Biochemist: The target is a STAS-like domain-containing protein from Bacteroidales. Its site mixes greasy helical side chains with charged groups and exposed loop backbone. How does a nanobody cover the first while finding polar partners for the rest?

The target sequence is MVFTIATDYSIVTGLRHCDVSECSGEDFYHKKLNQAFAEAYQEKDKLTLVLDGVLGGYTPSFLDEAIGNLVYDFGLKTVKQYLEIVSRRESQWLVLINERTYPTWEERRKNGNKPMVTDNHPAWYRLTDEGLVCKVWLQK

The starting nanobody is QVQLVESGGGLVQPRGSLRLSCAASGFTDEIYLMSWYRQAPGKEREMVSTINNDSGSTNYSDSVKGRFTISRDNAKNTVYLHMNSLKPEDTAVYYCNAIYKSGSPWGQGTQVTVSS

Computed backbone of the complex, before any changes:
């Protein structure tokens, strides 16, 4: 299953949170990435997330928020099992995600340090001890 | 304005050595990661090496492992690529990249030519 940010979400991406920019990492996670990843997980398939094609590139905070929330809701082991990130022209993003986003957000998840929500979002998926659950986990 | 300036490229014989430098200036925020890329004629630009500014962790592409070493000089805000055992296939324009809080800018590149 392939998701290309530039064509399936937006050709231009913003900053970390909905309260400071359009097309934020928070917005992308709740509007697109969470549902796409949950579908791949349920179908025992991999989600291939393609970073190439976004005009002007990314800020680190966009990618950190989006991928970080995925780690928070599913755990790092599950994310690494079902997510493949492709960045052929700018593979430095893969290095940053592997060395900074993944370990930081797994630690955050283990300590119960909830993500910040700056907008109201519809229900989203989280992997719990009782399986995949969809609800509104956090409110603005 | 943030700027990355590469230097140290040139013509070198096979099995020779060369040191590239990338000087970073105008960065008001912490740089997270610095990287070297290269682009040979008719090929896509590819990552060569990275250094994590926080942990000091380094990464190398398989084609350069054991021959190239990335290092940094914190005092000068400069990253180096020490290239040893150079081969004709290392001929390319070498680009510096940095990731910092506001983005991931690129340098203009420096040419390395390895010919017998």
């Amino acid at each position: 299953m392939v998701f290309t940010i530039a064509t399936d979400y937006s050709i231009v991406t913003g900053l970390r949170h909905c309260d400071v920019s359009e097309c934020s990492g928070e917005d992308f996670y709740h509007k697109k990435l969470n549902q796409a990843f949950a579908e791949a997980y349920q179908e025992k398939d991999k989600l291939t997330l393609v970073l190439d094609g976004v005009l002007g590139g990314y800020t680190p905070s966009f990618l950190d928020e989006a991928i970080g929330n995925l780690v928070y809701d599913f755990g790092l082991k599950t994310v690494k099992q079902y997510l493949e990130i492709v960045s052929r022209r700018e593979s430095q993003w893969l290095v940053l995600i592997n060395e900074r986003t993944y370990p930081t957000w797994e630690e955050r998840r283990k300590n119960g340090n909830k993500p910040m929500v700056t907008d109201n979002h519809p229900a989203w998926y989280r992997l719990t001890d009782e399986g995949l659950v969809c609800k509104v986990w956090l409110q603005k | 304005q943030v700027q990355l300036v590469e230097s140290g490229g040139g013509l070198v014989q096979p099995r020779g050595s060369l040191r590239l430098s990338c000087a970073a200036s105008g960065f008001t925020d912490e740089i997270y990661l610095m990287s070297w890329y290269r682009q040979a004629p008719g090929k896509e630009r590819e990552m060569v090496s990275t250094i994590n500014n926080d942990s000091g962790s380094t990464n190398y592409s398989d084609s350069v492992k054991g021959r190239f070493t990335i290092s940094r000089d914190n005092a000068k805000n400069t990253v180096y690529l020490h290239m040893n055992s150079l081969k004709p296939e290392d001929t390319a324009v070498y680009y510096c990249n940095a990731i910092y809080k506001s983005g991931s800018p690129w340098g203009q590149g420096t040419q390395v030519t390895v010919s017998s």

Structural biologist: Every structure and outcome here comes from prediction, not from an assay. Numbering runs sequentially along each chain, without an antibody scheme. Initially, the binder's Y32, L33 and I99 meet the target's helices around P60, Q92, V95 and L96, while its framework Y37 hydrogen-bonds to target S91 and Q92.

Biochemist: What happens in the binder with Y32K in CDR1 and Y100A in CDR3?

Structural biologist: The pair is computed to be strongly unfavorable. Binder Y32 lies against target P60 and R100, while Y100 only grazes P60. No reliable pose emerges, but lysine plausibly sacrifices ring packing and brings like charges together.

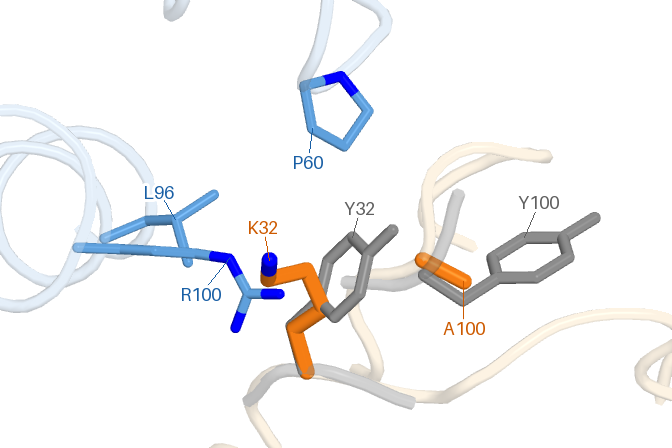
Y32K and Y100A overlaid on the earlier pose near target P60, L96 and R100, with old side chains gray, new ones orange and target residues blue. In every panel, a dashed line is a polar contact in that particular model; some don't hold up in repeat predictions, and the text doesn't count them.

Biochemist: And I99R with G103E, both in CDR3?

Structural biologist: That is predicted to bind far worse, with no dependable placement. Binder I99 nestles among target P60, Q92, W93 and L96, where a charge may be costly to bury. G103 only skims the target, though its edit could contribute.

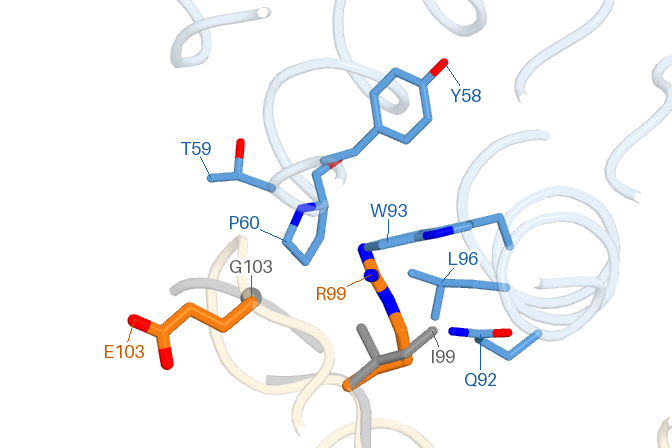
I99R and G103E overlaid on the earlier pose near target Y58, P60, Q92 and W93.

Biochemist: How about Y32Q with I99L?

Structural biologist: It underperforms badly in silico, leaving the pose uncertain. Both original residues touch target P60. Leucine stays hydrophobic, so I suspect the lost aromatic ring, but this step cannot separate the two.

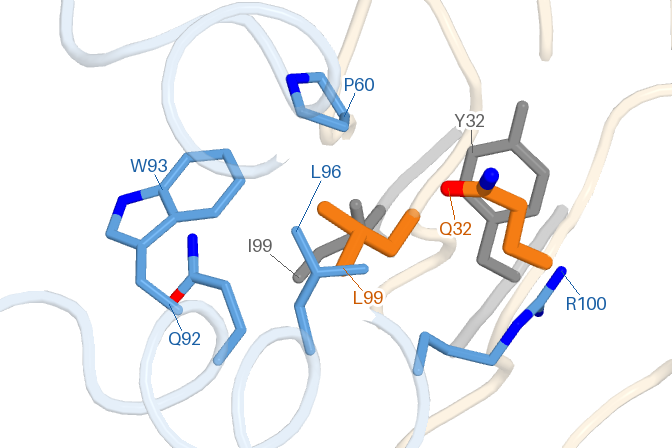
Y32Q and I99L near target P60, Q92, W93, L96 and R100.

Biochemist: What of D54G in CDR2, with I99Y?

Structural biologist: They come out far behind in the prediction, without a credible pose. Binder D54 only brushes target R100, whereas I99 is closely surrounded, and tyrosine may be too large there.

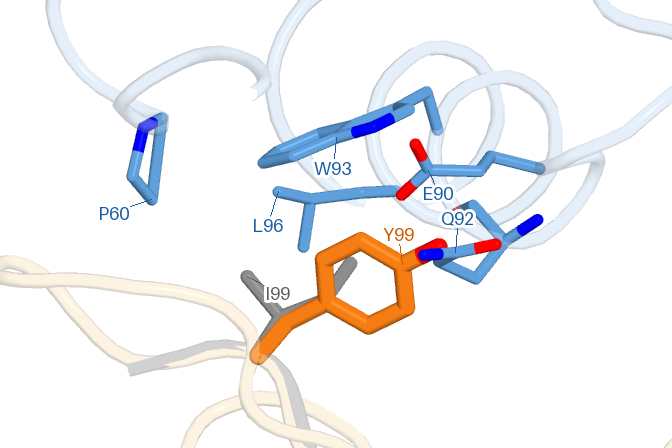
I99Y overlaid on the earlier pose near target P60, Q92, W93 and L96.

Biochemist: Take E30P in CDR1 and S102D in CDR3.

Structural biologist: These are expected to help, and the variant becomes the current lead. Position 30 has no lasting contact either way, and 102 trades a faint touch on target T59 for one on P60. Binder N52 gains a hydrogen bond to target E99's backbone. Proline might stiffen CDR1, but the contacts explain little.

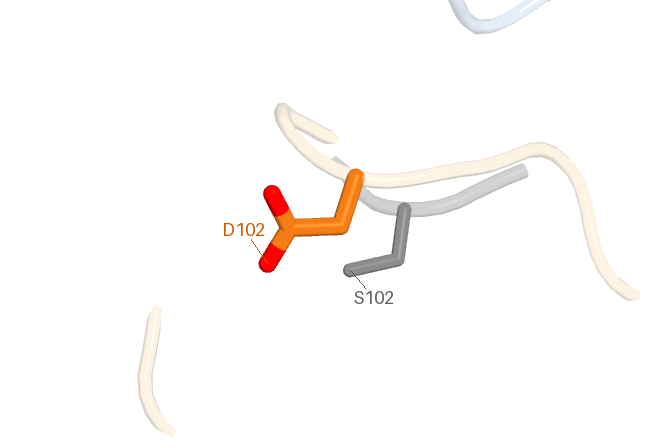
S102D, with no target residue near enough to draw.

Biochemist: On that lead, what do L33F in CDR1 and I99Y do?

Structural biologist: They are expected to hurt severely. Binder L33 rests on target V95, L96 and E99, and I99 also reaches L96. Two rings could crowd this helix face, though the variant yields no trustworthy structure to check.

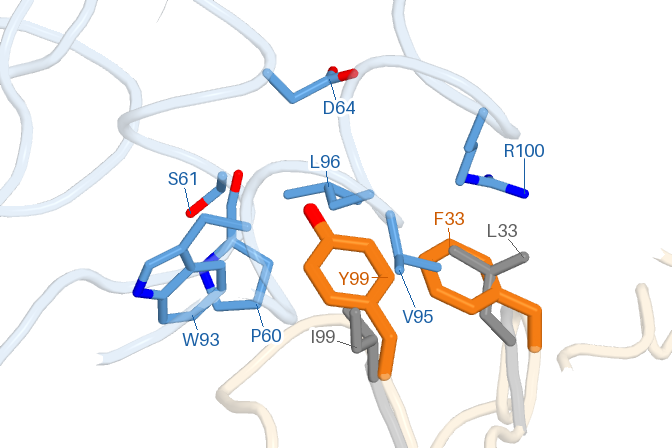
L33F and I99Y overlaid on the earlier pose near target P60, W93, V95 and L96.

Biochemist: And T50K in CDR2, with G103A?

Structural biologist: The current lead is predicted to bind far better than this variant, whose pose is unresolved. Binder T50 contacts target V95 and E99, and G103 is peripheral. Lysine could pair with the glutamate, but may instead strand its charge against the valine.

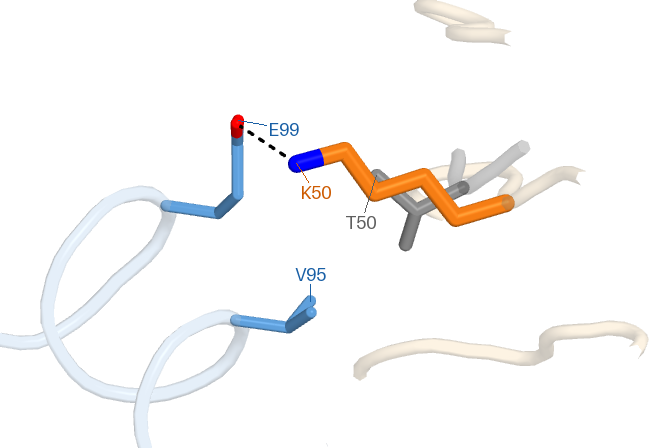
T50K beside target V95 and E99.

Biochemist: What about L33R, with S104H in CDR3?

Structural biologist: The prediction puts them far behind and settles on no pose. Arginine replaces a leucine covering target V95 and L96, and histidine enlarges a serine lying against target W93. Either could spoil the fit.

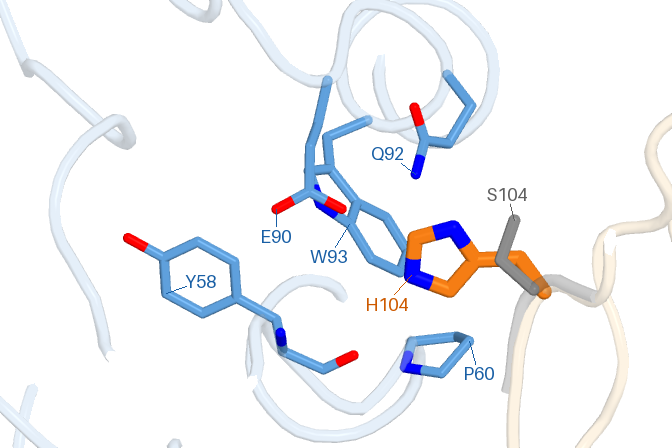
S104H overlaid on the earlier pose near target Y58, Q92 and W93.

Biochemist: How does N52S in CDR2 fare with S104F?

Structural biologist: It is computed to be very unfavorable, with no convincing pose. Serine may not reach the backbone of target E99 as asparagine does, and phenylalanine may lack room beside target W93.

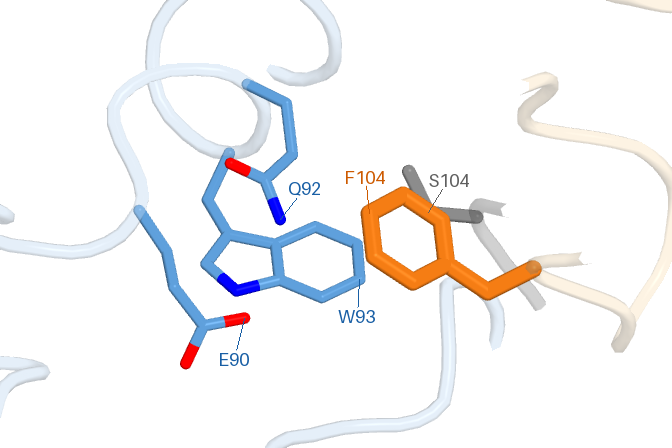
S104F near target E90, Q92 and W93.

Biochemist: Suppose we pair L33Y with D54F.

Structural biologist: That underperforms heavily in silico. Binder Y33 keeps target V95 and E99 but loses L96. In the current lead, D54 forms a salt bridge with target R100, which phenylalanine merely grazes. Binder N52 also loses its backbone bond, and gains elsewhere apparently fail to compensate.

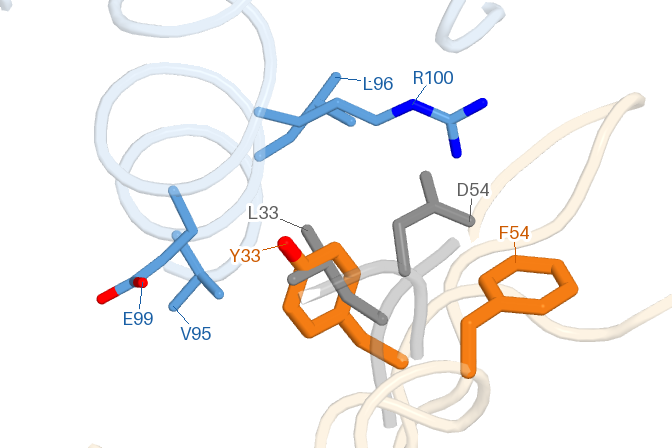
L33Y and D54F near target V95, L96, E99 and R100.

Biochemist: And L33K, with K101I in CDR3?

Structural biologist: This is predicted to bind much worse, and its placement is unreliable. Binder K101 hardly meets target P60 and S61, so the likelier cause is a charge replacing leucine over target V95 and L96.

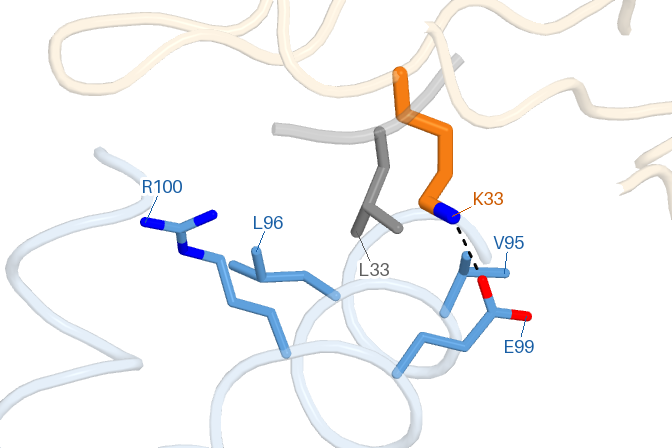
L33K near target V95, L96, E99 and R100.

Biochemist: What comes of T50Y with G103T?

Structural biologist: They come out behind in the prediction. Tyrosine retains the packing and adds a hydrogen bond to target E99, while position 103 stays marginal. Binder D102 gains bonds to target S61, but binder N59 loses target E99 and I99 loses P60. The new bonds may not repay that disruption.

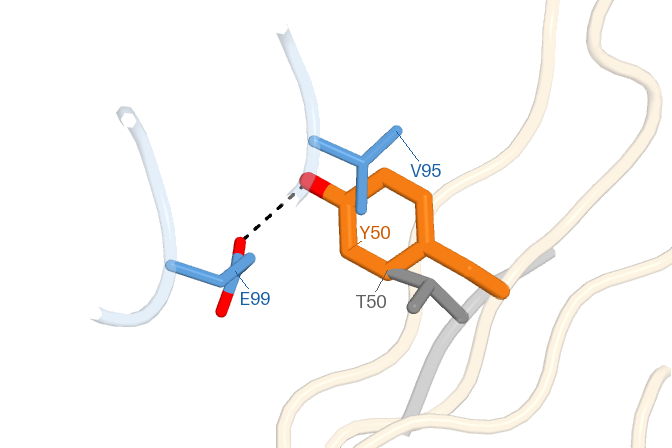
T50Y beside target V95 and E99.

Biochemist: How about I99L with K101P?

Structural biologist: The pair outperforms the current lead in silico and replaces it. Leucine keeps target P60, Q92 and L96 and adds W93. Where lysine made glancing contact, proline's backbone hydrogen-bonds to target S61, perhaps because the ring braces the loop. Binder Y32 also gains contacts with target R16 and P60. Leucine can evidently fit, which strengthens my earlier suspicion of Y32Q.

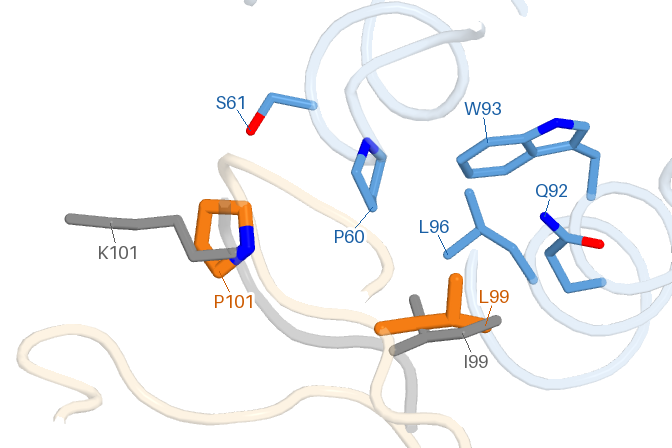
I99L and K101P near target P60, S61, Q92, W93 and L96.

Biochemist: From there, what about L33R with S104D?

Structural biologist: Those are expected to hurt greatly, and no firm pose results. They put charges where binder L33 covers target V95 and L96 and where S104 meets W93. Shedding water from those charges may cost too much.

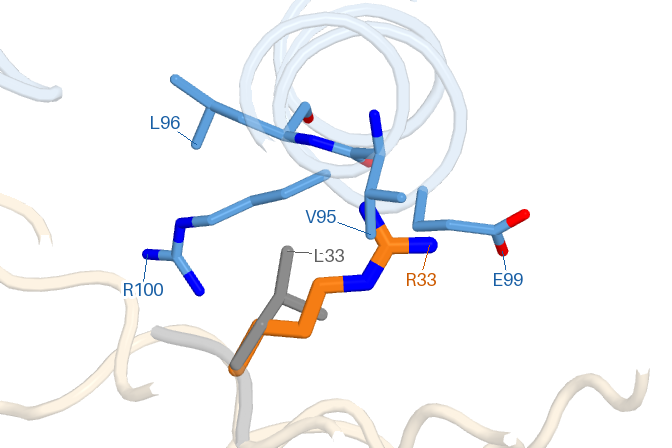
L33R overlaid on the earlier pose near target V95, L96, E99 and R100.

Biochemist: And Y32E with L99Y?

Structural biologist: They are computed to be highly unfavorable. Glutamate forms a salt bridge with target R100 but gives up R16 and P60. Tyrosine bonds to target Q92's backbone but loses P60 and W93. The pose moves and binder L33 leaves target V95, suggesting these polar gains cannot replace the packing.

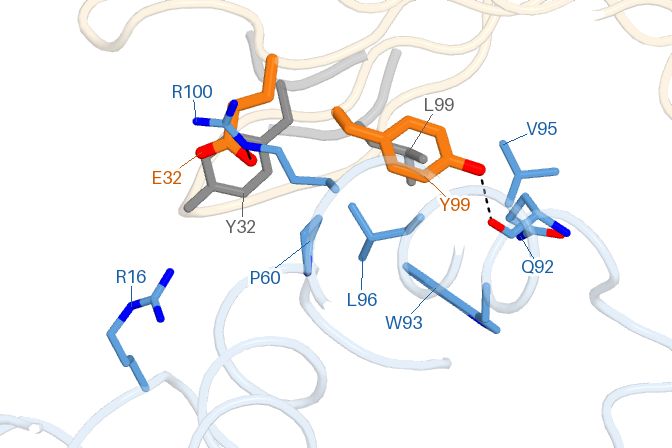
Y32E and L99Y near target R16, P60, Q92, W93 and R100.

Biochemist: What do T50V and S104N give?

Structural biologist: This variant is predicted to bind better and becomes the current lead. Asparagine stays against target W93 and adds hydrogen bonds to the backbone of target G56 and Y58. Valine touches the target more lightly than threonine, and neighboring contacts rearrange. The amide's extra reach is a plausible cause, though not isolated.

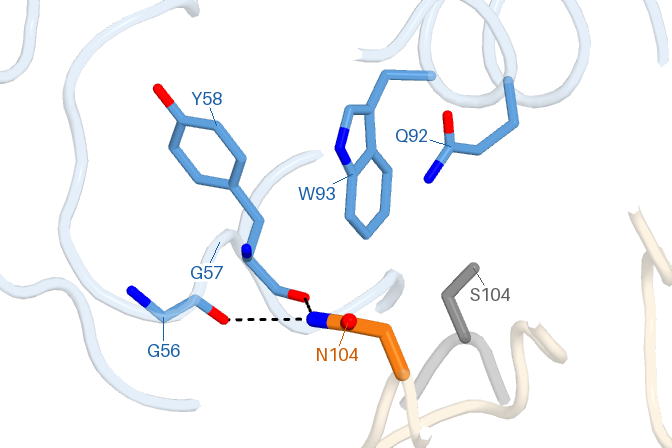
S104N near target G56, G57, Y58, Q92 and W93.

Biochemist: And V50T with P101A?

Structural biologist: That underperforms in silico, so neither edit stays. Alanine preserves the bonds to target S61, and threonine only skims V95. Binder N59 regains target E99, while L33 loses L96. Lost packing or a looser loop could be responsible, but the contacts are inconclusive.

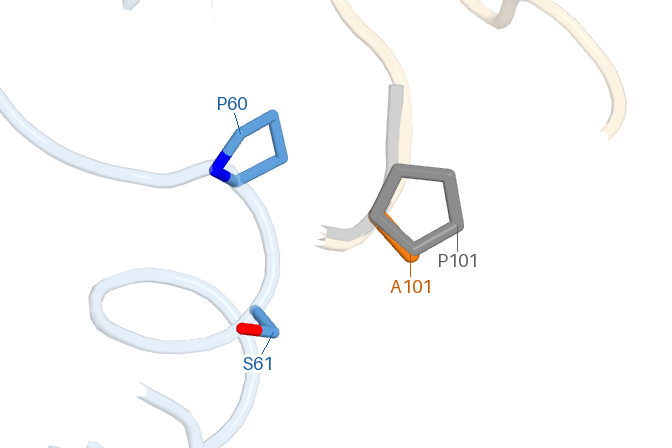
P101A beside target P60 and S61.

Biochemist: Which design is best overall?

Structural biologist: The one carrying E30P, T50V, I99L, K101P, S102D and S104N. It is predicted to bind far better than the start, with a confidently modelled interface.

Its sequence is QVQLVESGGGLVQPRGSLRLSCAASGFTDPIYLMSWYRQAPGKEREMVSVINNDSGSTNYSDSVKGRFTISRDNAKNTVYLHMNSLKPEDTAVYYCNALYPDGNPWGQGTQVTVSS

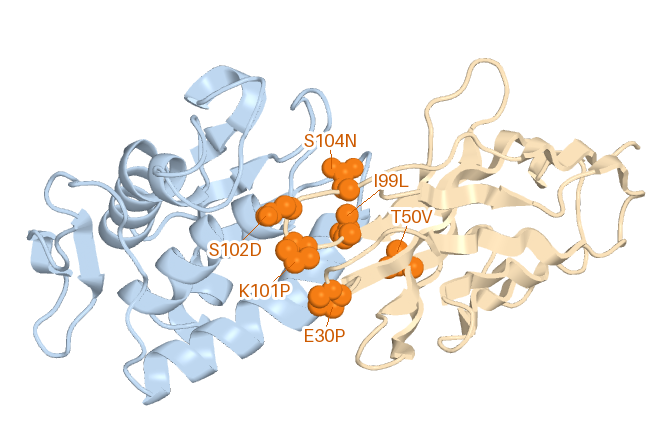
The final complex, with the target pale blue, the binder pale orange and side chains that differ from the start as orange spheres.

Biochemist: So what does this target want?

Structural biologist: The predictions favor a snug hydrophobic center: binder Y32 over target P60, L96 and R100, L33 on V95 and L96, and a branched aliphatic residue at 99 among P60, Q92, W93 and L96.

Around it, they favor well-placed polar partners. Binder N104 bonds to the target's G56 and Y58 backbone, the P101 backbone and D102 to S61, and N52 to E99, while D54 pairs with R100. The unedited framework residues also take part, Y37 at target S91 and Q92 and E44 at R89.

They disfavor losing the ring at binder position 32, charges or aromatics at 33 and 99, and bulky residues at 50 or rings at 104. Since every step pairs two edits, these preferences remain inferences.